A tryptophan at the very end of the chain lies in the site examined here on the target, small ribosomal subunit protein uS8c. An 89-residue minibinder is modelled against this site through two helices. All structures and changes in binding described here are predictions, not measurements.

Target sequence: MIYDKISDMLCRIRNAQLVKHESVHVFNTIQTRKISAILKKEGYIESFSVSPKSEKILEIRLKYLGTQKKPCITNLKRLSWPGLRFYSKYKDIPPVLNGMGVVIVSTSKGLMTDREARANKVGGELVCSIW

Starting binder sequence: SKLQELLEILRQLKRKIRQAKMMIKFLSRLLKKHEKKKVKKNKPAKRRQKRKIRHMRKIIRSFRRKYRRYKRLYRKYKRKYKKTKRKLQ

Co-folded model of the target and the binder:
Amino acid sequence: MIYDKISDMLCRIRNAQLVKHESVHVFNTIQTRKISAILKKEGYIESFSVSPKSEKILEIRLKYLGTQKKPCITNLKRLSWPGLRFYSKYKDIPPVLNGMGVVIVSTSKGLMTDREARANKVGGELVCSIW
Amino acid sequence: SKLQELLEILRQLKRKIRQAKMMIKFLSRLLKKHEKKKVKKNKPAKRRQKRKIRHMRKIIRSFRRKYRRYKRLYRKYKRKYKKTKRKLQ
């Protein structure tokens, strides 16, 4: 049962990187598109687009580094789940990642990175961590 | 060169160690806040808090495992670097 499409997306990306696939298909939702946009903007994926075969599928082109084809994304962790939500003020999220990774936060202004949440002075639900 | 490759691997591992350490620290603080939260003295409320704490500990354990793995790899490549440096002298 696919009750959490964000968790499904993260799982599919993780699995695709393990076998070094060039792309991965995930369900096309408002949330998965926004997460894909953040991943693209932060340089973790090459690109993403709606699949030509189905408007319900988002195709993500994965990014690999160097001659050994190391995955660009080394950590994908869902922090909050439905019914098990964790909220944080923007000040409480440490700047430890400082351009080396992101925490995606669901705020009243939408999904954004921890850096963006700090700049807009909004807190929210901690969705996932990526580096 | 071989030395430059090893140095880059060491730099990346050190970065991953720092990332994992800080996430463990942050999540541990968040867990403490949730453990101190007062909940209603009914079974459903206490069960929900218990599930949240258990889930958070699971996430923290996941990052602790990554931290230990990266430290192990760092020591391994540090030894390789020292060996390679001695051979070139």
């Amino acid at each position: 049962m696919i009750y959490d499409k964000i968790s499904d997306m993260l799982c599919r990306i993780r699995n695709a990187q393990l076998v070094k696939h060039e792309s991965v298909h995930v369900f096309n939702t408002i949330q998965t598109r926004k997460i894909s946009a953040i991943l693209k903007k932060e340089g973790y994926i090459e690109s993403f687009s709606v699949s030509p075969k189905s408007e319900k599928i988002l195709e993500i082109r994965l990014k690999y580094l160097g001659t050994q084809k190391k995955p660009c994304i080394t950590n994908l962790k869902r922090l909050s789940w439905p019914g098990l939500r964790f909220y944080s003020k923007y000040k409480d999220i440490p700047p430890v990642l400082n351009g080396m990774g992101v925490v995606i936060v669901s705020t009243s202004k939408g999904l954004m990175t921890d850096r963006e949440a700090r700049a807009n002075k909004v807190g929210g639900e901690l969705v996932c961590s990526i580096w | 060169s071989k030395l430059q490759e090893l140095l880059e691997i060491l730099r990346q591992l050190k970065r991953k160690i720092r990332q994992a350490k800080m996430m463990i620290k942050f999540l541990s603080r968040l867990l403490k806040k949730h453990e101190k939260k007062k909940v209603k003295k009914n079974k459903p409320a206490k069960r929900r808090q218990k599930r949240k704490i258990r889930h958070m500990r699971k996430i923290i354990r996941s990052f602790r495992r990554k931290y230990r793995r990266y430290k192990r790899l760092y020591r391994k490549y540090k030894r390789k670097y020292k060996k390679t440096k001695r051979k070139l002298q």

Each variant carries mutations in the binder and is compared with the parent sequence, the best design up to that point.

Engineered into the starting sequence, F26K+F63L loosens predicted binding. In the parent, F26 on helix 1 rests against target D92, I93, P94 and L126, and F63 on helix 2 against target K77 and W131. The variant cannot be placed reliably on the target, and the effects of losing the two rings cannot be separated.

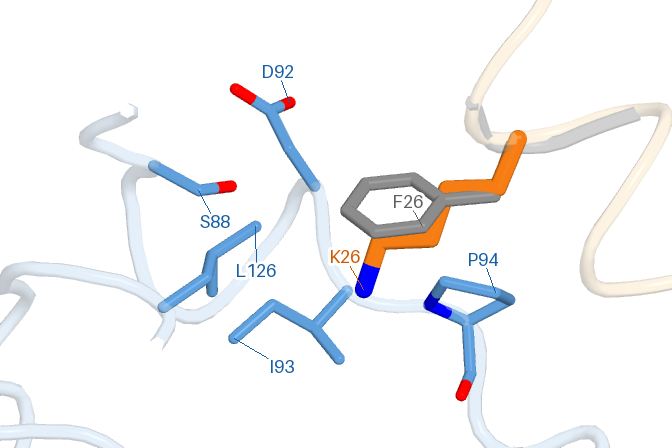
F26K, overlaid on the parent's pose near target D92, I93, P94 and L126, with the old side chain gray, the new one orange and target residues blue. Here and below, any dashes link polar atoms that lie close in one sampled model; the discussion ignores those that don't recur across predictions.

The R72K variant's predicted binding parallels that of the parent sequence. Neither side chain makes a lasting target contact from this helix 2 position, and the charge is conserved.

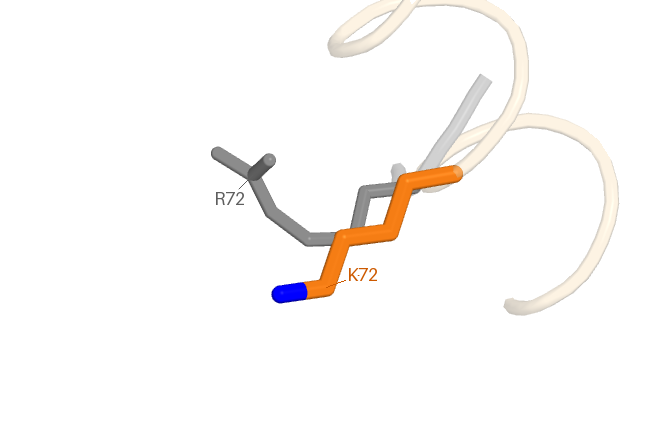
R72K, with no target residue near enough to be drawn.

No appreciable change in binding is computed for K16S+H34V. Serine only grazes target T74, where lysine packed, and valine gives up the contact of H34 with target F86. Hydrogen bonds gained elsewhere may compensate.

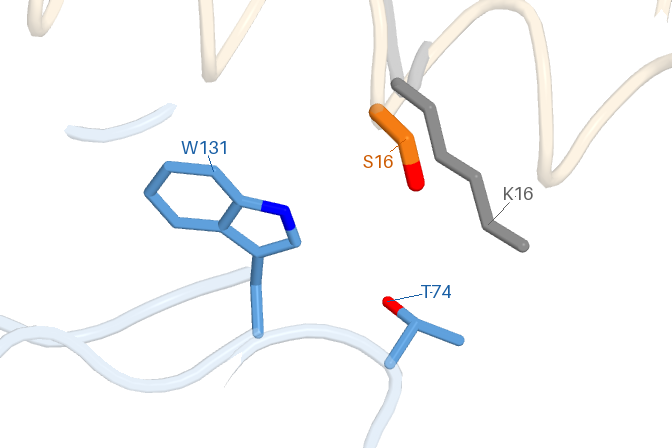
K16S beside target T74 and W131.

Predicted affinity following K52L turns out essentially unchanged. Leucine lies against target L84 and F86 as lysine did, suggesting that this helix 2 contact does not need a charge.

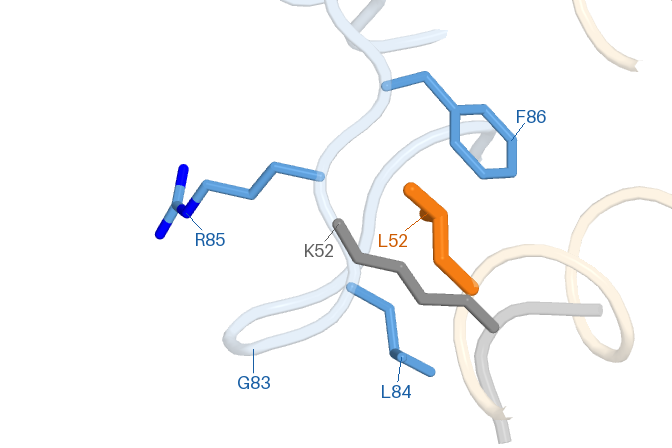
K52L beside target L84, R85 and F86.

With F26I+R29W, modelled binding drops. Isoleucine replaces the ring that meets target I93, P94 and L126, while tryptophan adds bulk at a position that had no persistent contact. No reliable pose emerges, so loss of the ring is a plausible but unproven cause.

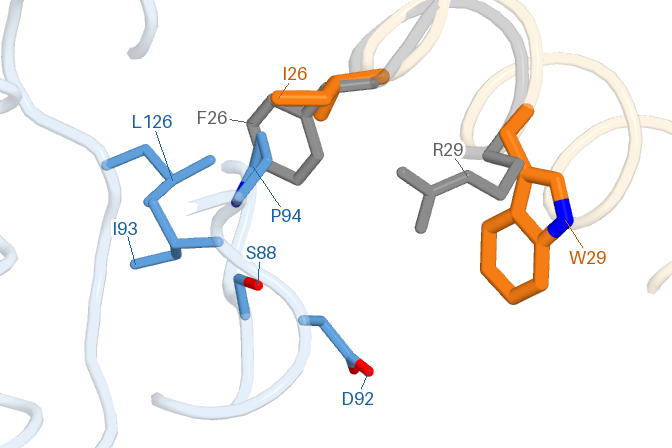
F26I+R29W, overlaid on the parent's pose near target D92, I93, P94 and L126.

On assessment, the Q19L+K52T binder is predicted to outperform the parent sequence. On helix 1, L19 loses glutamine's hydrogen bond to the backbone of target M100 but still packs against M100 and W131, nonpolar neighbours that may suit leucine better. T52 only brushes target L84, R85 and F86. Elsewhere, binder R15 and S62 gain hydrogen bonds to the target's M100 backbone and K77, respectively. Neither mutation is tested alone, and both are carried forward.

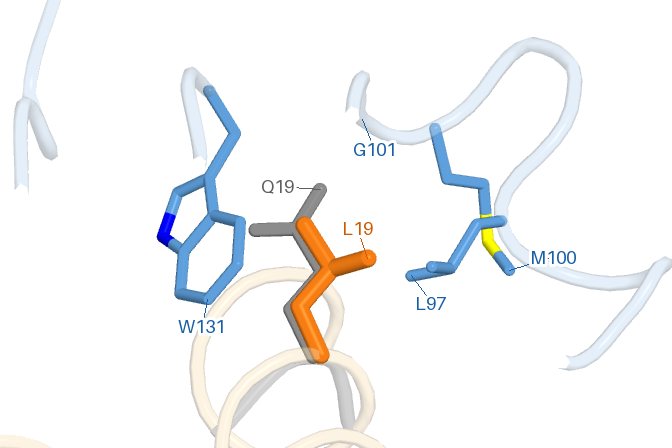
Q19L among target L97, M100, G101 and W131.

Introduced into this new parent, K16N+K66D tightens predicted binding. K66 on helix 2 scarcely reached target N75, whereas D66 hydrogen-bonds to it and forms a salt bridge with target K77. Binder Y70 also gains hydrogen bonds to target N75 and W131, while N16 retains only a marginal contact with target T74. Reversing the charge beside a target lysine is the likeliest explanation, although the mutations arrive together. Both are retained.

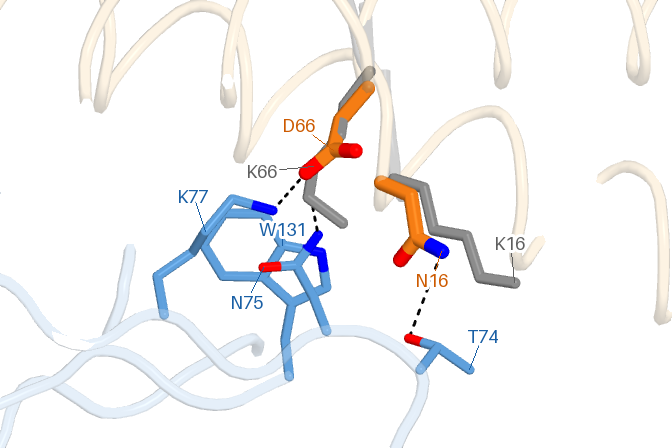
K16N+K66D with target T74, N75, K77 and W131.

The R48L+F63L variant's computed binding matches the parent's. Binder residue 48 stays at the fringe of target G83 and L84. L63 loses contact with target L79 but keeps K77 and W131, so a smaller nonpolar side chain appears adequate in this background.

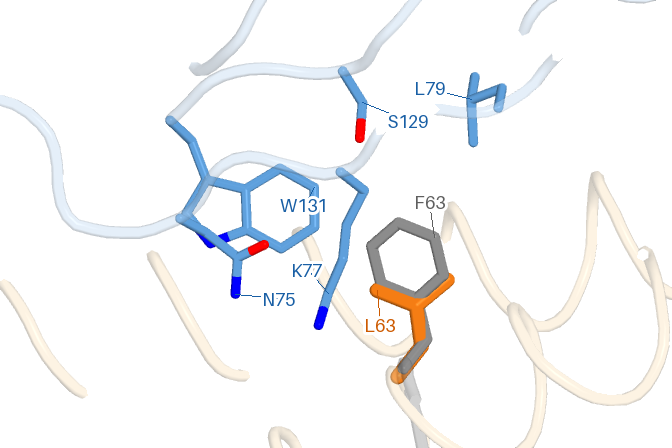
F63L near target K77, L79 and W131.

For R48E+F63W, the predicted change in binding is a large decrease. The variant has no dependable pose from which to read contacts. Tryptophan may be too large for the space among target K77, L79 and W131, but the charge reversal at binder position 48 could also contribute.

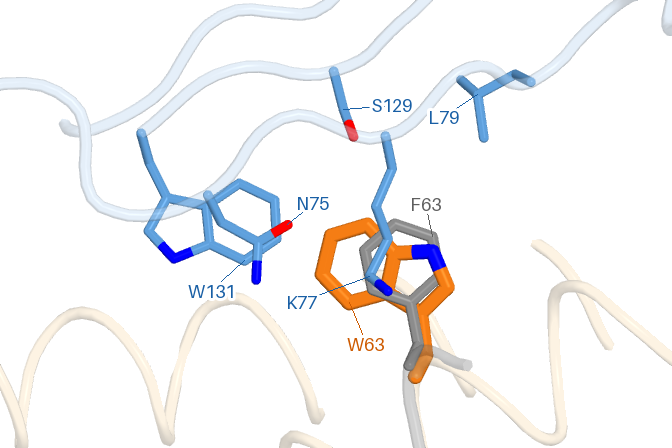
F63W near target K77, L79 and W131.

Modelled affinity after I9E+H55M comes out about the same. E9 forms a salt bridge with target K70, where isoleucine had no stable contact. M55 still meets target W81 and L84, but loses histidine's contact with F86 and its hydrogen bond to the L79 backbone. A gain and a loss may cancel, and the parent sequence stands.

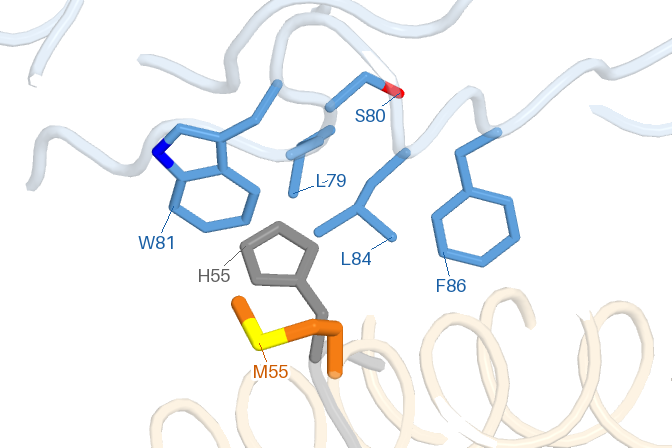
H55M beside target L79, W81, L84 and F86.

With A20Q+F63D, predicted binding falls steeply. Q20 packs against target W131, which alanine hardly reached. D63 forms a salt bridge with target K77, but the ring's packing on K77, L79 and W131 disappears, as do the hydrogen bonds from binder D66 and Y70. The new ion pair apparently cannot replace nonpolar contact here, though Q20 may share responsibility.

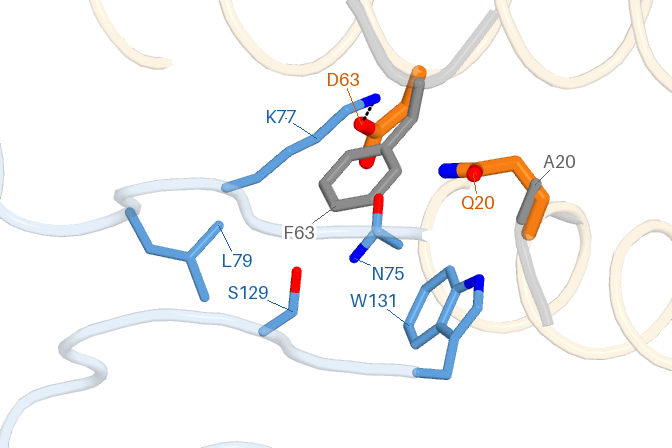
A20Q+F63D with target N75, K77, L79 and W131.

Assessed alone, I9E gives a binder expected to outperform the parent sequence. Glutamate turns an unengaged helix 1 position into a salt-bridge partner for K70, on a target loop. The result suggests that H55M offset this benefit in the earlier pair. I9E is carried forward.

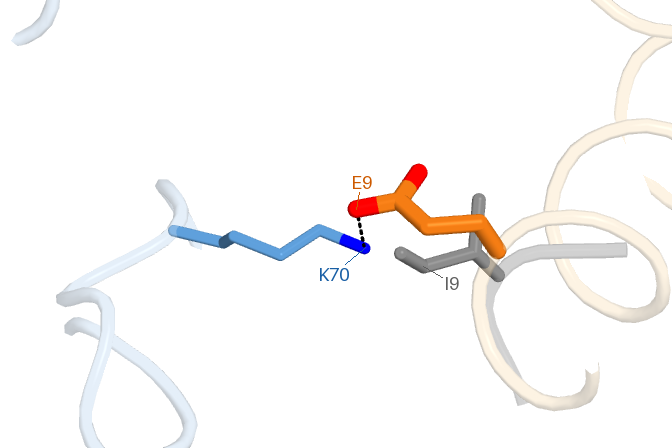
I9E beside target K70.

Built into the updated parent, the D66Y mutation weakens predicted binding. Tyrosine leans on target N75 but forfeits both the hydrogen bond to it and the salt bridge with target K77. Binder I59 and S62 also lose packing contacts. This single substitution supports a role for the carboxylate itself.

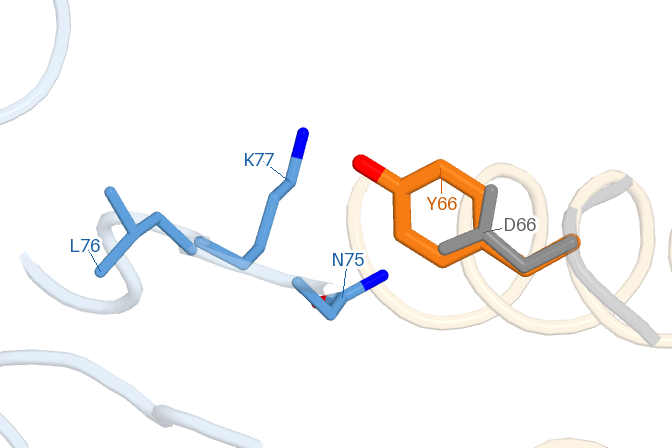
D66Y beside target N75, L76 and K77.

In modelled binding, the M22F+Y70Q variant underperforms the parent sequence. F22 extends methionine's contact with target V96 to P94 and P95. However, Q70 lacks tyrosine's hydrogen bond to target N75, and binder D66 loses its bond to the same residue. These polar losses may outweigh the added packing, although either mutation could be responsible.

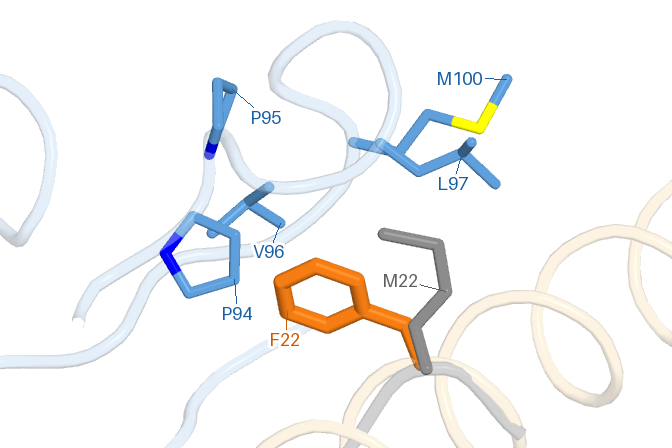
M22F beside target P94, P95 and V96.

The computed effect of F26K alone is a decrease in binding. Phenylalanine spans target S88, D92, I93, P94 and L126, whereas lysine reaches only P94 and P95, and binder M22 loses its contact with target V96. Lysine forms no salt bridge with the nearby D92. The patch seems to prefer a broad nonpolar ring, consistent with both earlier variants that replaced F26.

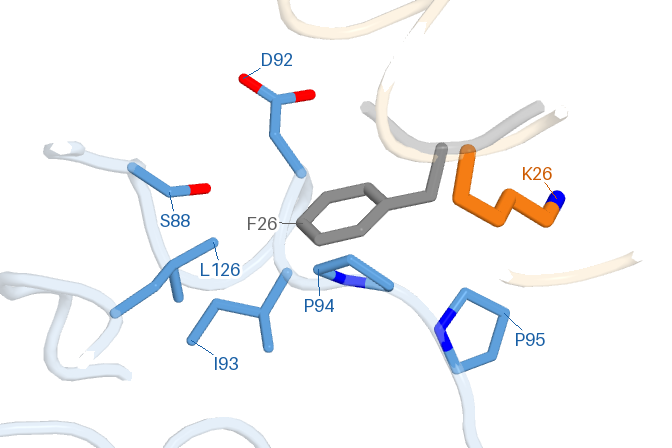
F26K among target S88, D92, I93, P94, P95 and L126.

Predicted affinity following R15P+L30K turns out lower. K30 keeps leucine's contacts with target F86 and S88 and adds a salt bridge with D92, but binder K33 loses its own bridge to that residue. P15 has little of arginine's contact with target M100, and proline may distort helix 1. The two contributions are not resolved.

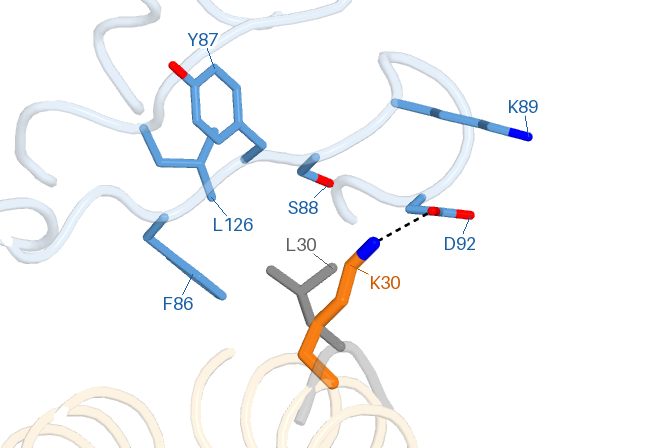
L30K near target F86, S88 and D92.

The best design of the series carries I9E+K16N+Q19L+K52T+K66D. It ranks far above the starting sequence in predicted binding, and its interface is modelled with confidence.

Final binder sequence: SKLQELLEELRQLKRNIRLAKMMIKFLSRLLKKHEKKKVKKNKPAKRRQKRTIRHMRKIIRSFRRDYRRYKRLYRKYKRKYKKTKRKLQ

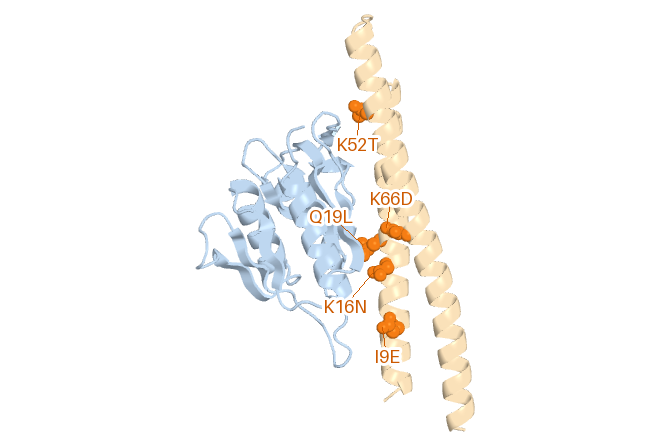
The final complex, with the target pale blue, the binder pale orange and side chains that differ from the start as orange spheres.

The predictions favor a nonpolar interface core flanked by complementary charges. On binder helix 1, L19 and M23 cover target M100, V103 and W131, M22 meets V96, an aromatic F26 occupies the patch around I93, P94 and L126, and L30 lies against F86. On helix 2, M56 and I59 also meet target F86, and position 63 suits phenylalanine or leucine beside target K77 and W131. Around this core, the favored residues are acidic at binder positions 9 and 66, facing target K70 and K77, while binder K33 pairs with target D92. Hydrogen bonds from binder H55 to the target L79 backbone and from binder Y70 to target N75 appear worth keeping.

The clearest changes to avoid are lysine at binder position 26 and tyrosine in place of the acid at 66. On the less direct evidence of paired mutations, the predictions also disfavor aspartate or tryptophan at position 63 and proline at position 15.